Client: The target is a Regulator of nucleoside diphosphate kinase N-terminal domain-containing protein from Hyphomicrobiales, possibly just one domain of it.

Target sequence: MAAAPPSLEINVLPSATLPDILINSDDYNRVSLLAERASGQMPYVSAYLERELNRAEVCDPWQPAGVSMGQRVMFRLDDEPMQRLGRLIYPNRAFGEKGSVPILGPVGAALIGMHRNSSIEWLDGGRLRTLTVLDYGW

Starting nanobody: QVQLVESGGGLVQAGGSLRLSCAASGFTVNSRDMAWFRRAPGKEREFVAAIRSGSDITFYTDSVKGRFTISRDHAKNTVSLQMNSLRPEDTAVYYCATADPDTLILYWGQGTRVTVSA

Predicted starting complex, target first:
Amino acid sequence: MAAAPPSLEINVLPSATLPDILINSDDYNRVSLLAERASGQMPYVSAYLERELNRAEVCDPWQPAGVSMGQRVMFRLDDEPMQRLGRLIYPNRAFGEKGSVPILGPVGAALIGMHRNSSIEWLDGGRLRTLTVLDYGW
Amino acid sequence: QVQLVESGGGLVQAGGSLRLSCAASGFTVNSRDMAWFRRAPGKEREFVAAIRSGSDITFYTDSVKGRFTISRDHAKNTVSLQMNSLRPEDTAVYYCATADPDTLILYWGQGTRVTVSA
């Protein structure tokens, strides 16, 4: 059982700046389809992903992009002293892969397309939450 | 409870070899991805090599492909990095790392220094 997502009520603060995101066209197309298909069962994550995809810059698959599907991503949550590392994955029909971050989860949806050292903020039940990308690409 | 202890660093001439070892406690090395990173003086930590949980699938940064080999020893619960054809630019502190498969929290060893002299 996946942990209950943190609140998916993602409200951008009036003064908050959304980071630029750059997604290769293969990921863009596949994640878009997946978000659309998930709208009935996971409406909050689906809506969030659609919003992020709508604002994303799209590049060719051979060009450097931000965080891409299948990559390991090193990131930090809030001001936590520890770092986290997981592989951004599509839903798995077989056994779930340990050490992974699903694209249809709040962390995975926030990671796609982000550049190194960029951060995204949202309100989670009145509390400001922050995700910062430290490294990715392997 | 998770601990990673690196060993095997030292001073070596260019063209030489070193074998680094990472002793793990609190988990079995096969149950998680295991990785080596390095930090050269004045630079950011960078990825070197990784080995995937439950398999022999490995990954390497381009600058070390063909020269470095990551491997696991299940009996000793260690991960090793065999470094051949060493170059001065390989000089760095080398860190063993692993992430908790559920929380994704990343754990680091304290590092072992490798110095490659010309």
């Amino acid at each position: 059982m996946a942990a209950a997502p943190p609140s998916l009520e993602i409200n951008v603060l009036p003064s908050a700046t959304l980071p630029d995101i750059l997604i290769n066209s293969d990921d863009y197309n596949r994640v878009s389809l997946l978000a659309e298909r998930a709208s009935g069962q996971m409406p909050y994550v689906s809506a969030y992903l659609e919003r992020e995809l709508n604002r994303a810059e799209v590049c060719d698959p051979w060009q450097p992009a931000g965080v891409s599907m299948g990559q390991r991503v090193m990131f930090r949550l809030d001001d936590e002293p520890m770092q986290r590392l997981g592989r951004l994955i599509y839903p798995n029909r077989a056994f779930g892969e340990k050490g992974s971050v699903p694209i249809l989860g709040p962390v995975g949806a926030a990671l796609i397309g982000m550049h190194r050292n960029s951060s995204i903020e949202w309100l989670d039940g009145g509390r400001l939450r922050t995700l910062t990308v430290l490294d990715y690409g392997w | 409870q998770v601990q990673l202890v690196e060993s095997g660093g030292g001073l070596v001439q260019a063209g030489g070899s070193l074998r680094l070892s990472c002793a793990a406690s609190g988990f079995t090395v096969n149950s998680r991805d295991m990785a080596w990173f390095r930090r050269a003086p004045g630079k950011e930590r960078e990825f070197v090599a990784a080995i995937r949980s439950g398999s022999d699938i490995t990954f390497y940064t381009d600058s070390v492909k063909g020269r470095f080999t990551i491997s696991r020893d299940h009996a000793k619960n260690t991960v090793s990095l065999q470094m051949n054809s060493l170059r001065p630019e390989d000089t760095a502190v080398y860190y063993c790392a692993t992430a908790d498969p559920d929380t994704l929290i990343l754990y680091w060893g304290q590092g072992t220094r490798v110095t490659v002299s010309a």

Where does the nanobody sit?

Consultant: On a site made mostly of strands. Its CDR3 loop lies along target residues Gln83 to Gly86 and reaches Lys98 and Gly99. Its framework covers the target's Met74 and Trp138, while CDR1 and CDR2 face Arg72. Numbering runs sequentially along each chain, without an antibody scheme. Every verdict on binding, like every structure, is computed rather than measured.

Client: What happens with tyrosine in place of Leu104 and valine in place of Leu106, both in CDR3?

Consultant: Predicted affinity falls sharply. The binder's Leu104 rests against target Phe75, Arg84, Gly86 and Gly99, and its Leu106 against Met74 and Gln83 to Leu85. The new design cannot be placed reliably on the target, and neither change can be blamed alone.

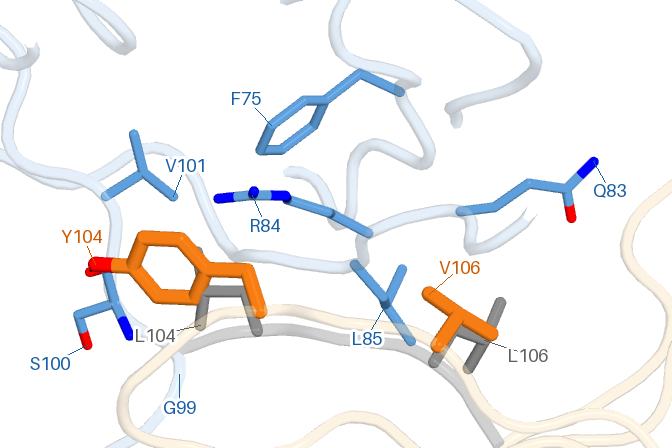
Tyrosine in place of Leu104 and valine in place of Leu106, with old side chains gray, new ones orange, and target residues, including Phe75 and Gln83 to Leu85, blue. Only one of the repeated predictions is pictured each time, with dashes for its possible hydrogen bonds; the text follows the consensus of the predictions, so the two can differ.

Client: And glutamate in place of Phe59 in CDR2, with asparagine in place of Leu106?

Consultant: The pair is predicted to impair binding severely. Phe59 only grazed target Arg72, whereas Leu106 was well packed, so losing the leucine may be the costlier change. That is uncertain, with two changes at once and no dependable model of the complex.

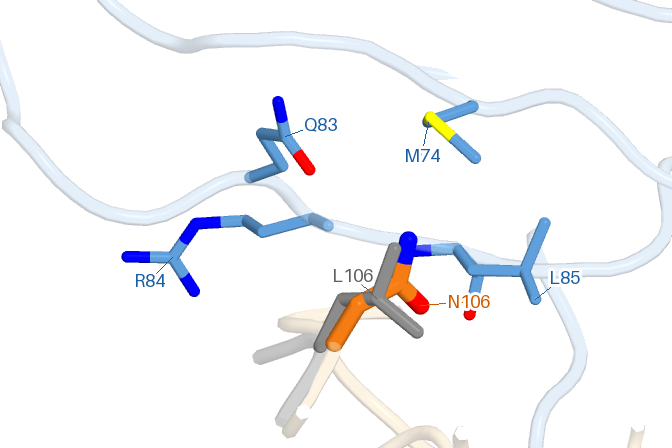
Asparagine in place of Leu106, overlaid on the earlier design's pose, with target Met74 and Gln83 to Leu85.

Client: What about glycine in place of Leu104, alone?

Consultant: This is expected to reduce affinity greatly, and again no convincing pose emerges. Glycine removes the side chain that lay between target Arg84 and Gly99, and its flexibility may loosen the backbone hydrogen bond to Leu85. The starting nanobody remains the working design.

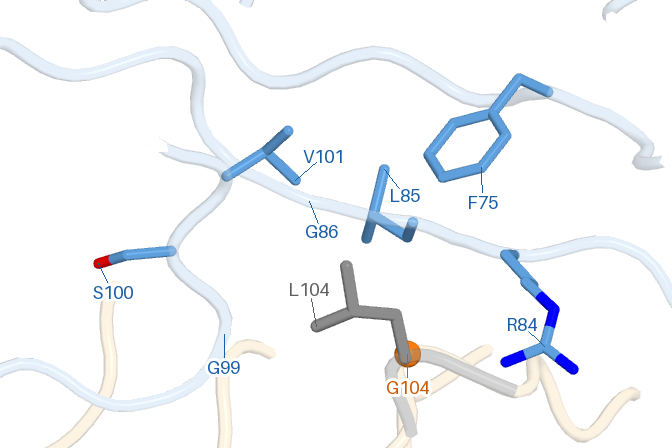
Glycine in place of Leu104, with target Phe75, Arg84 to Gly86 and Gly99.

Client: Next is tyrosine in place of Arg52 in CDR2, plus isoleucine in place of Leu106.

Consultant: Predicted affinity rises, making this the working design. Arg52 held a positive charge near the target's Arg72 and Arg87; tyrosine is neutral and leans against Arg72. Isoleucine keeps leucine's contacts, and the binder's Phe59 now meets target Trp138. Relief of repulsion is plausible, though this design alone cannot separate the changes.

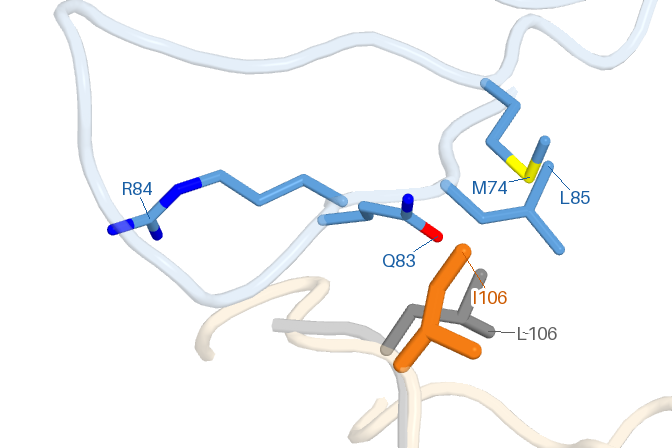
Isoleucine in place of Leu106, beside target Met74 and Gln83 to Leu85.

Client: What if leucine goes back in place of Ile106?

Consultant: That is predicted to improve binding, and it carries forward. The contacts don't explain why: both residues touch target Met74, Gln83 and Leu85, and binder positions 105 and 106 actually lose packing against Arg84. Tyr52 is now the only difference from the start, so it accounts for the gain so far.

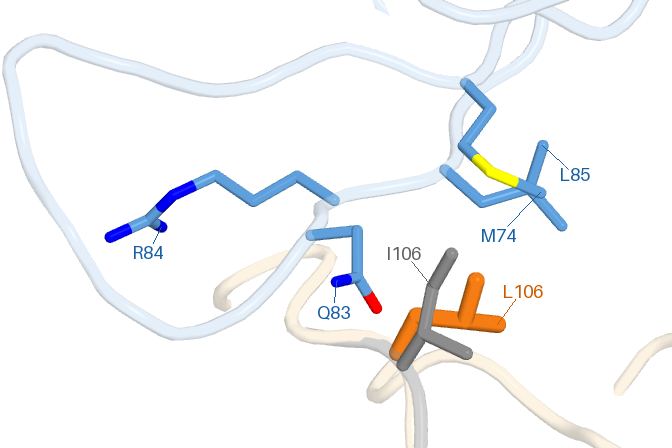
Leucine in place of Ile106, beside target Met74 and Gln83 to Leu85.

Client: How about histidine in place of Phe59 and phenylalanine in place of Leu104?

Consultant: Together they are expected to reduce affinity. Histidine still meets target Trp138, and Phe104 keeps leucine's contacts while adding packing against Leu85, Ser100 and Val101. Touching more residues need not mean a better fit, although either change could be responsible.

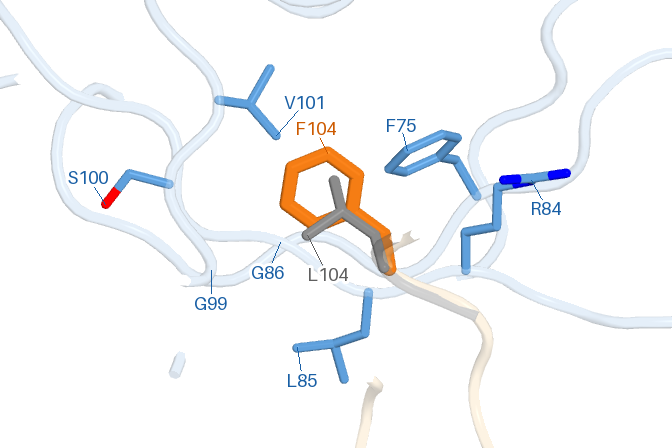
Phenylalanine in place of Leu104, with target Arg84 to Gly86 and Gly99 to Val101.

Client: And glutamate in place of Asp102, in CDR3?

Consultant: Predicted affinity is essentially unchanged, so aspartate stays. It forms a salt bridge with target Lys98, while the longer glutamate finds no lasting partner. That suggests the bridge contributes little.

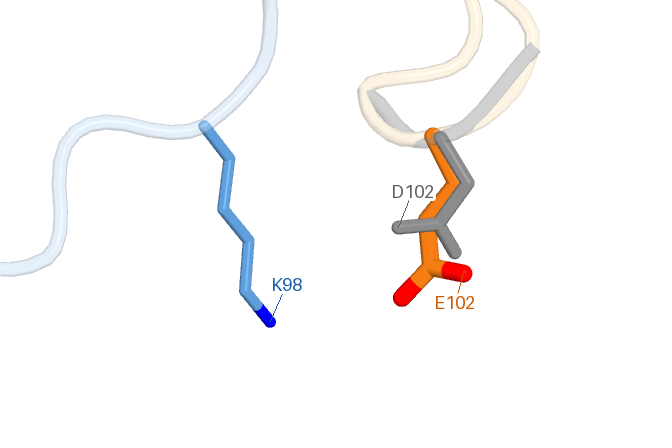
Glutamate in place of Asp102, with target Lys98.

Client: What does aspartate in place of Tyr52 do?

Consultant: It is expected to enhance affinity, and it joins the working design. Where tyrosine simply lay against target Arg72, aspartate forms a salt bridge with it. Position 52 has gone from positive to neutral to negative, with a predicted gain at each step, which points to charge complementarity.

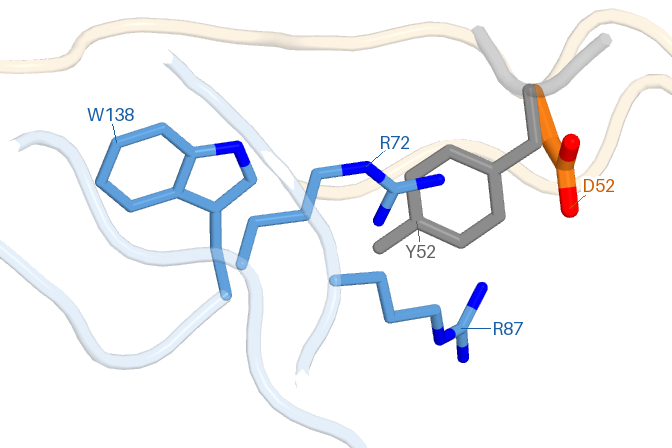
Aspartate in place of Tyr52, with target Arg72, Arg87 and Trp138.

Client: Then serine in place of Leu104?

Consultant: Predicted affinity falls steeply. Serine retains the backbone hydrogen bond to target Leu85 and the contact with Arg84, but no longer reaches Gly86 or Gly99. As with glycine, the likely problem is too little nonpolar bulk to fill this space.

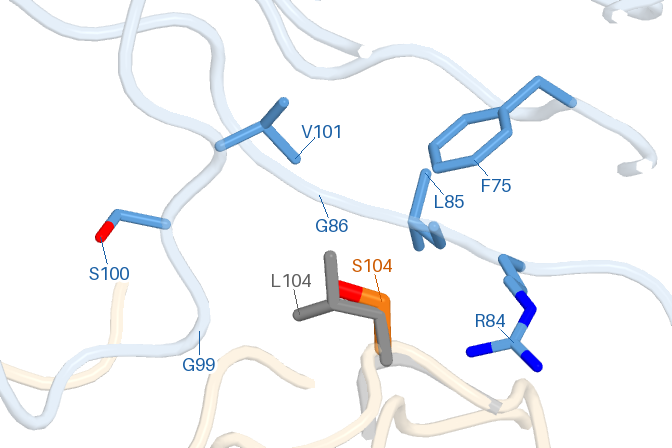
Serine in place of Leu104, with target Arg84 to Gly86 and Gly99.

Client: What about tryptophan in place of Asp52?

Consultant: This change is predicted to impair binding. The ring rests on target Arg72, but the salt bridge is gone, and the binder's framework Trp108 loses contact with target Met74. An aromatic surface seems a poorer partner here than a negative charge, as tyrosine also suggested.

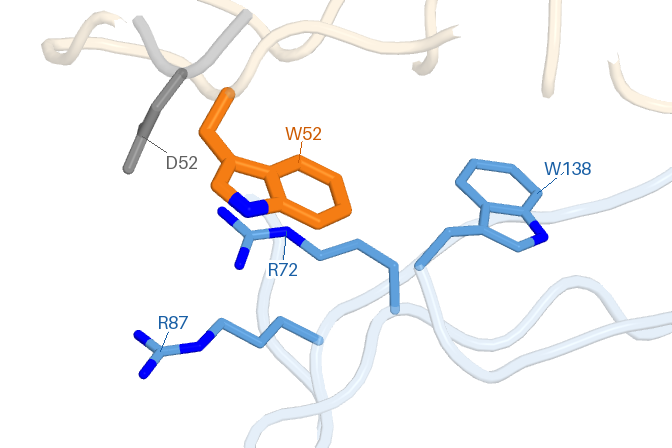
Tryptophan in place of Asp52, with target Arg72, Arg87 and Trp138.

Client: And phenylalanine in place of Asp33 in CDR1, with asparagine in place of Asp102?

Consultant: Predicted affinity falls. Phe33 trades a salt bridge with target Arg72 for packing against Arg72, Leu85 and Trp138, and Asn102 only brushes Lys98. Since the Lys98 bridge looked dispensable earlier, losing Asp33 is the likelier cause, but no design isolates it.

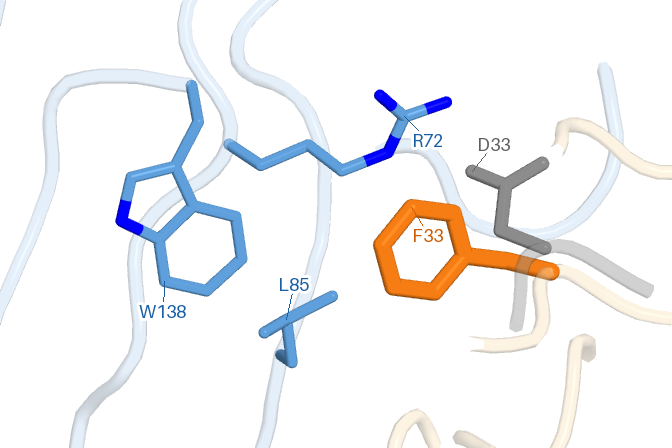
Phenylalanine in place of Asp33, with target Arg72, Leu85 and Trp138.

Client: How does tryptophan in place of Pro101, in CDR3, fare?

Consultant: It is expected to reduce affinity markedly. The contacts offer no explanation: packing against target Lys98 and the backbone hydrogen bond to Gly99 persist, and the binder's Asp52 even gains a salt bridge with Arg87. Perhaps proline's rigid ring holds the loop in shape.

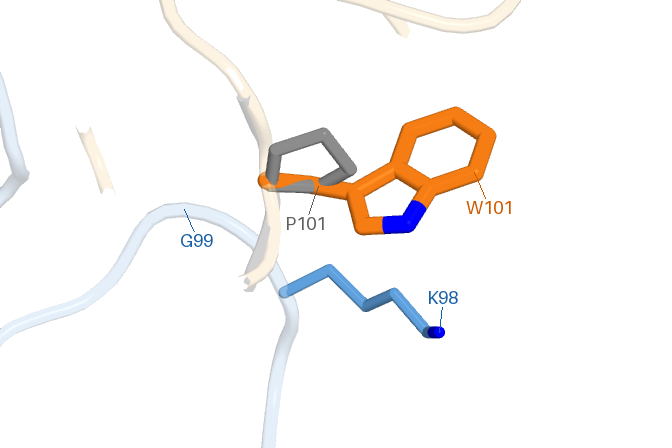
Tryptophan in place of Pro101, with target Lys98 and Gly99.

Client: What about threonine in place of Leu106?

Consultant: Predicted binding stays about level, and the working design keeps leucine. Threonine gives up packing against target Met74 and Leu85, but holds on to Gln83 and adds a hydrogen bond to its backbone. The new polar contact may offset the lost nonpolar ones.

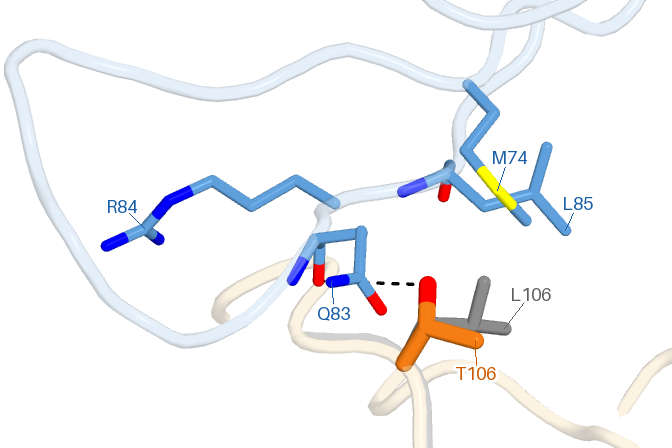
Threonine in place of Leu106, with target Met74 and Gln83 to Leu85.

Client: And serine in place of Thr103, also in CDR3?

Consultant: No real shift in affinity is expected, so threonine stays. Both residues hydrogen-bond to target Arg84 through their backbone, which presumably makes threonine's extra methyl group unimportant.

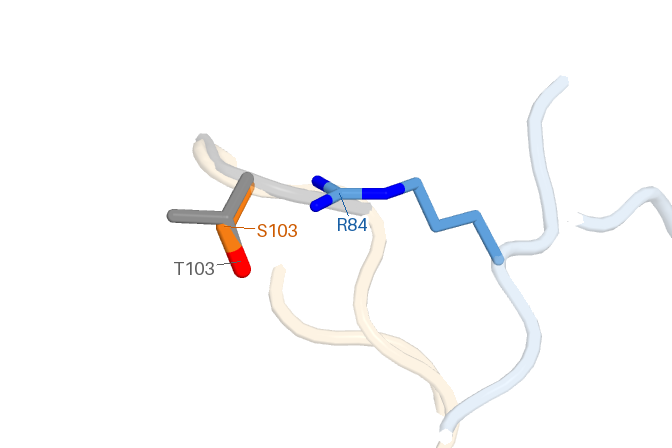
Serine in place of Thr103, with target Arg84.

Client: What about glutamate in place of Asp52, with isoleucine in place of Leu104?

Consultant: Predicted affinity holds roughly steady, and neither change is adopted. Glutamate preserves the salt bridge with target Arg72, while isoleucine keeps leucine's contacts and adds Phe75. Elsewhere, binder Phe47 gains a backbone hydrogen bond to target Asp135, and binder Ala99 loses contact with Leu85. Conserving charge at one position and nonpolar size at the other appears tolerable, at least in combination.

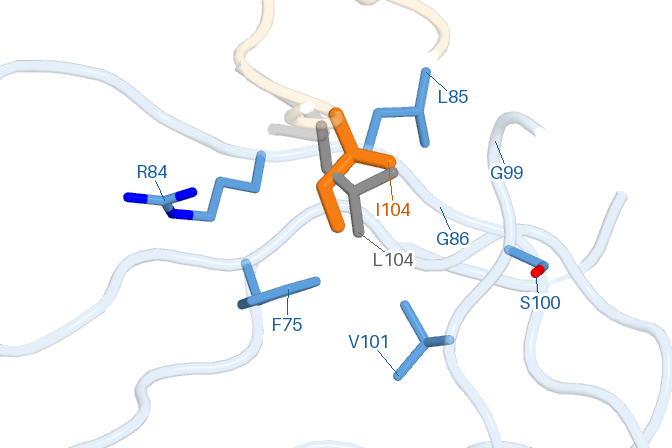
Isoleucine in place of Leu104, with target Phe75, Arg84 to Gly86 and Gly99.

Client: Which design is best overall?

Consultant: The one whose only difference from the start is aspartate in place of Arg52. Its predicted affinity is far higher, and its interface is modelled with confidence.

Final sequence: QVQLVESGGGLVQAGGSLRLSCAASGFTVNSRDMAWFRRAPGKEREFVAAIDSGSDITFYTDSVKGRFTISRDHAKNTVSLQMNSLRPEDTAVYYCATADPDTLILYWGQGTRVTVSA

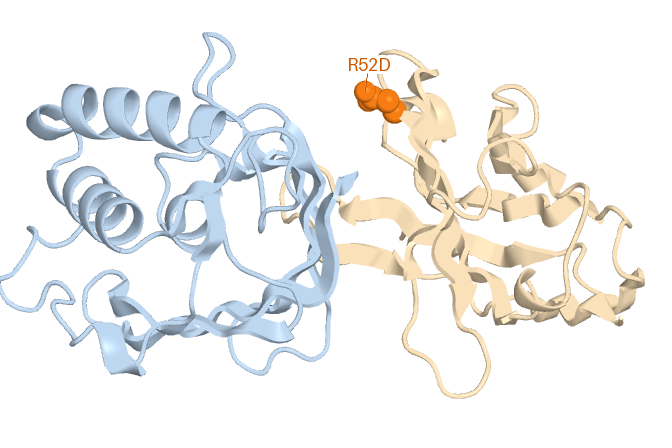
The whole final complex, with the target pale blue, the binder pale orange, and aspartate in place of Arg52 as orange spheres.

Client: So what does this target want from a binder?

Consultant: The predictions favor negative charge facing target Arg72: aspartate, or possibly glutamate, at binder position 52, and probably Asp33 as well. In CDR3 they favor backbone hydrogen bonds to target Gln83, Leu85 and Gly99, with proline at 101 and a medium-sized aliphatic side chain at 104. Leucine or threonine serves at 106, both ahead of isoleucine, while 102 and 103 accept conservative changes. The binder's aromatic Phe37, Phe47, Phe59 and Trp108 cover the target's Met74 and Trp138 patch, though none is varied alone. The predictions argue against positive charge or an aromatic ring at 52, tryptophan at 101, and very small residues at 104. Aromatic rings at 104 also look unfavorable, but that evidence comes only from paired changes.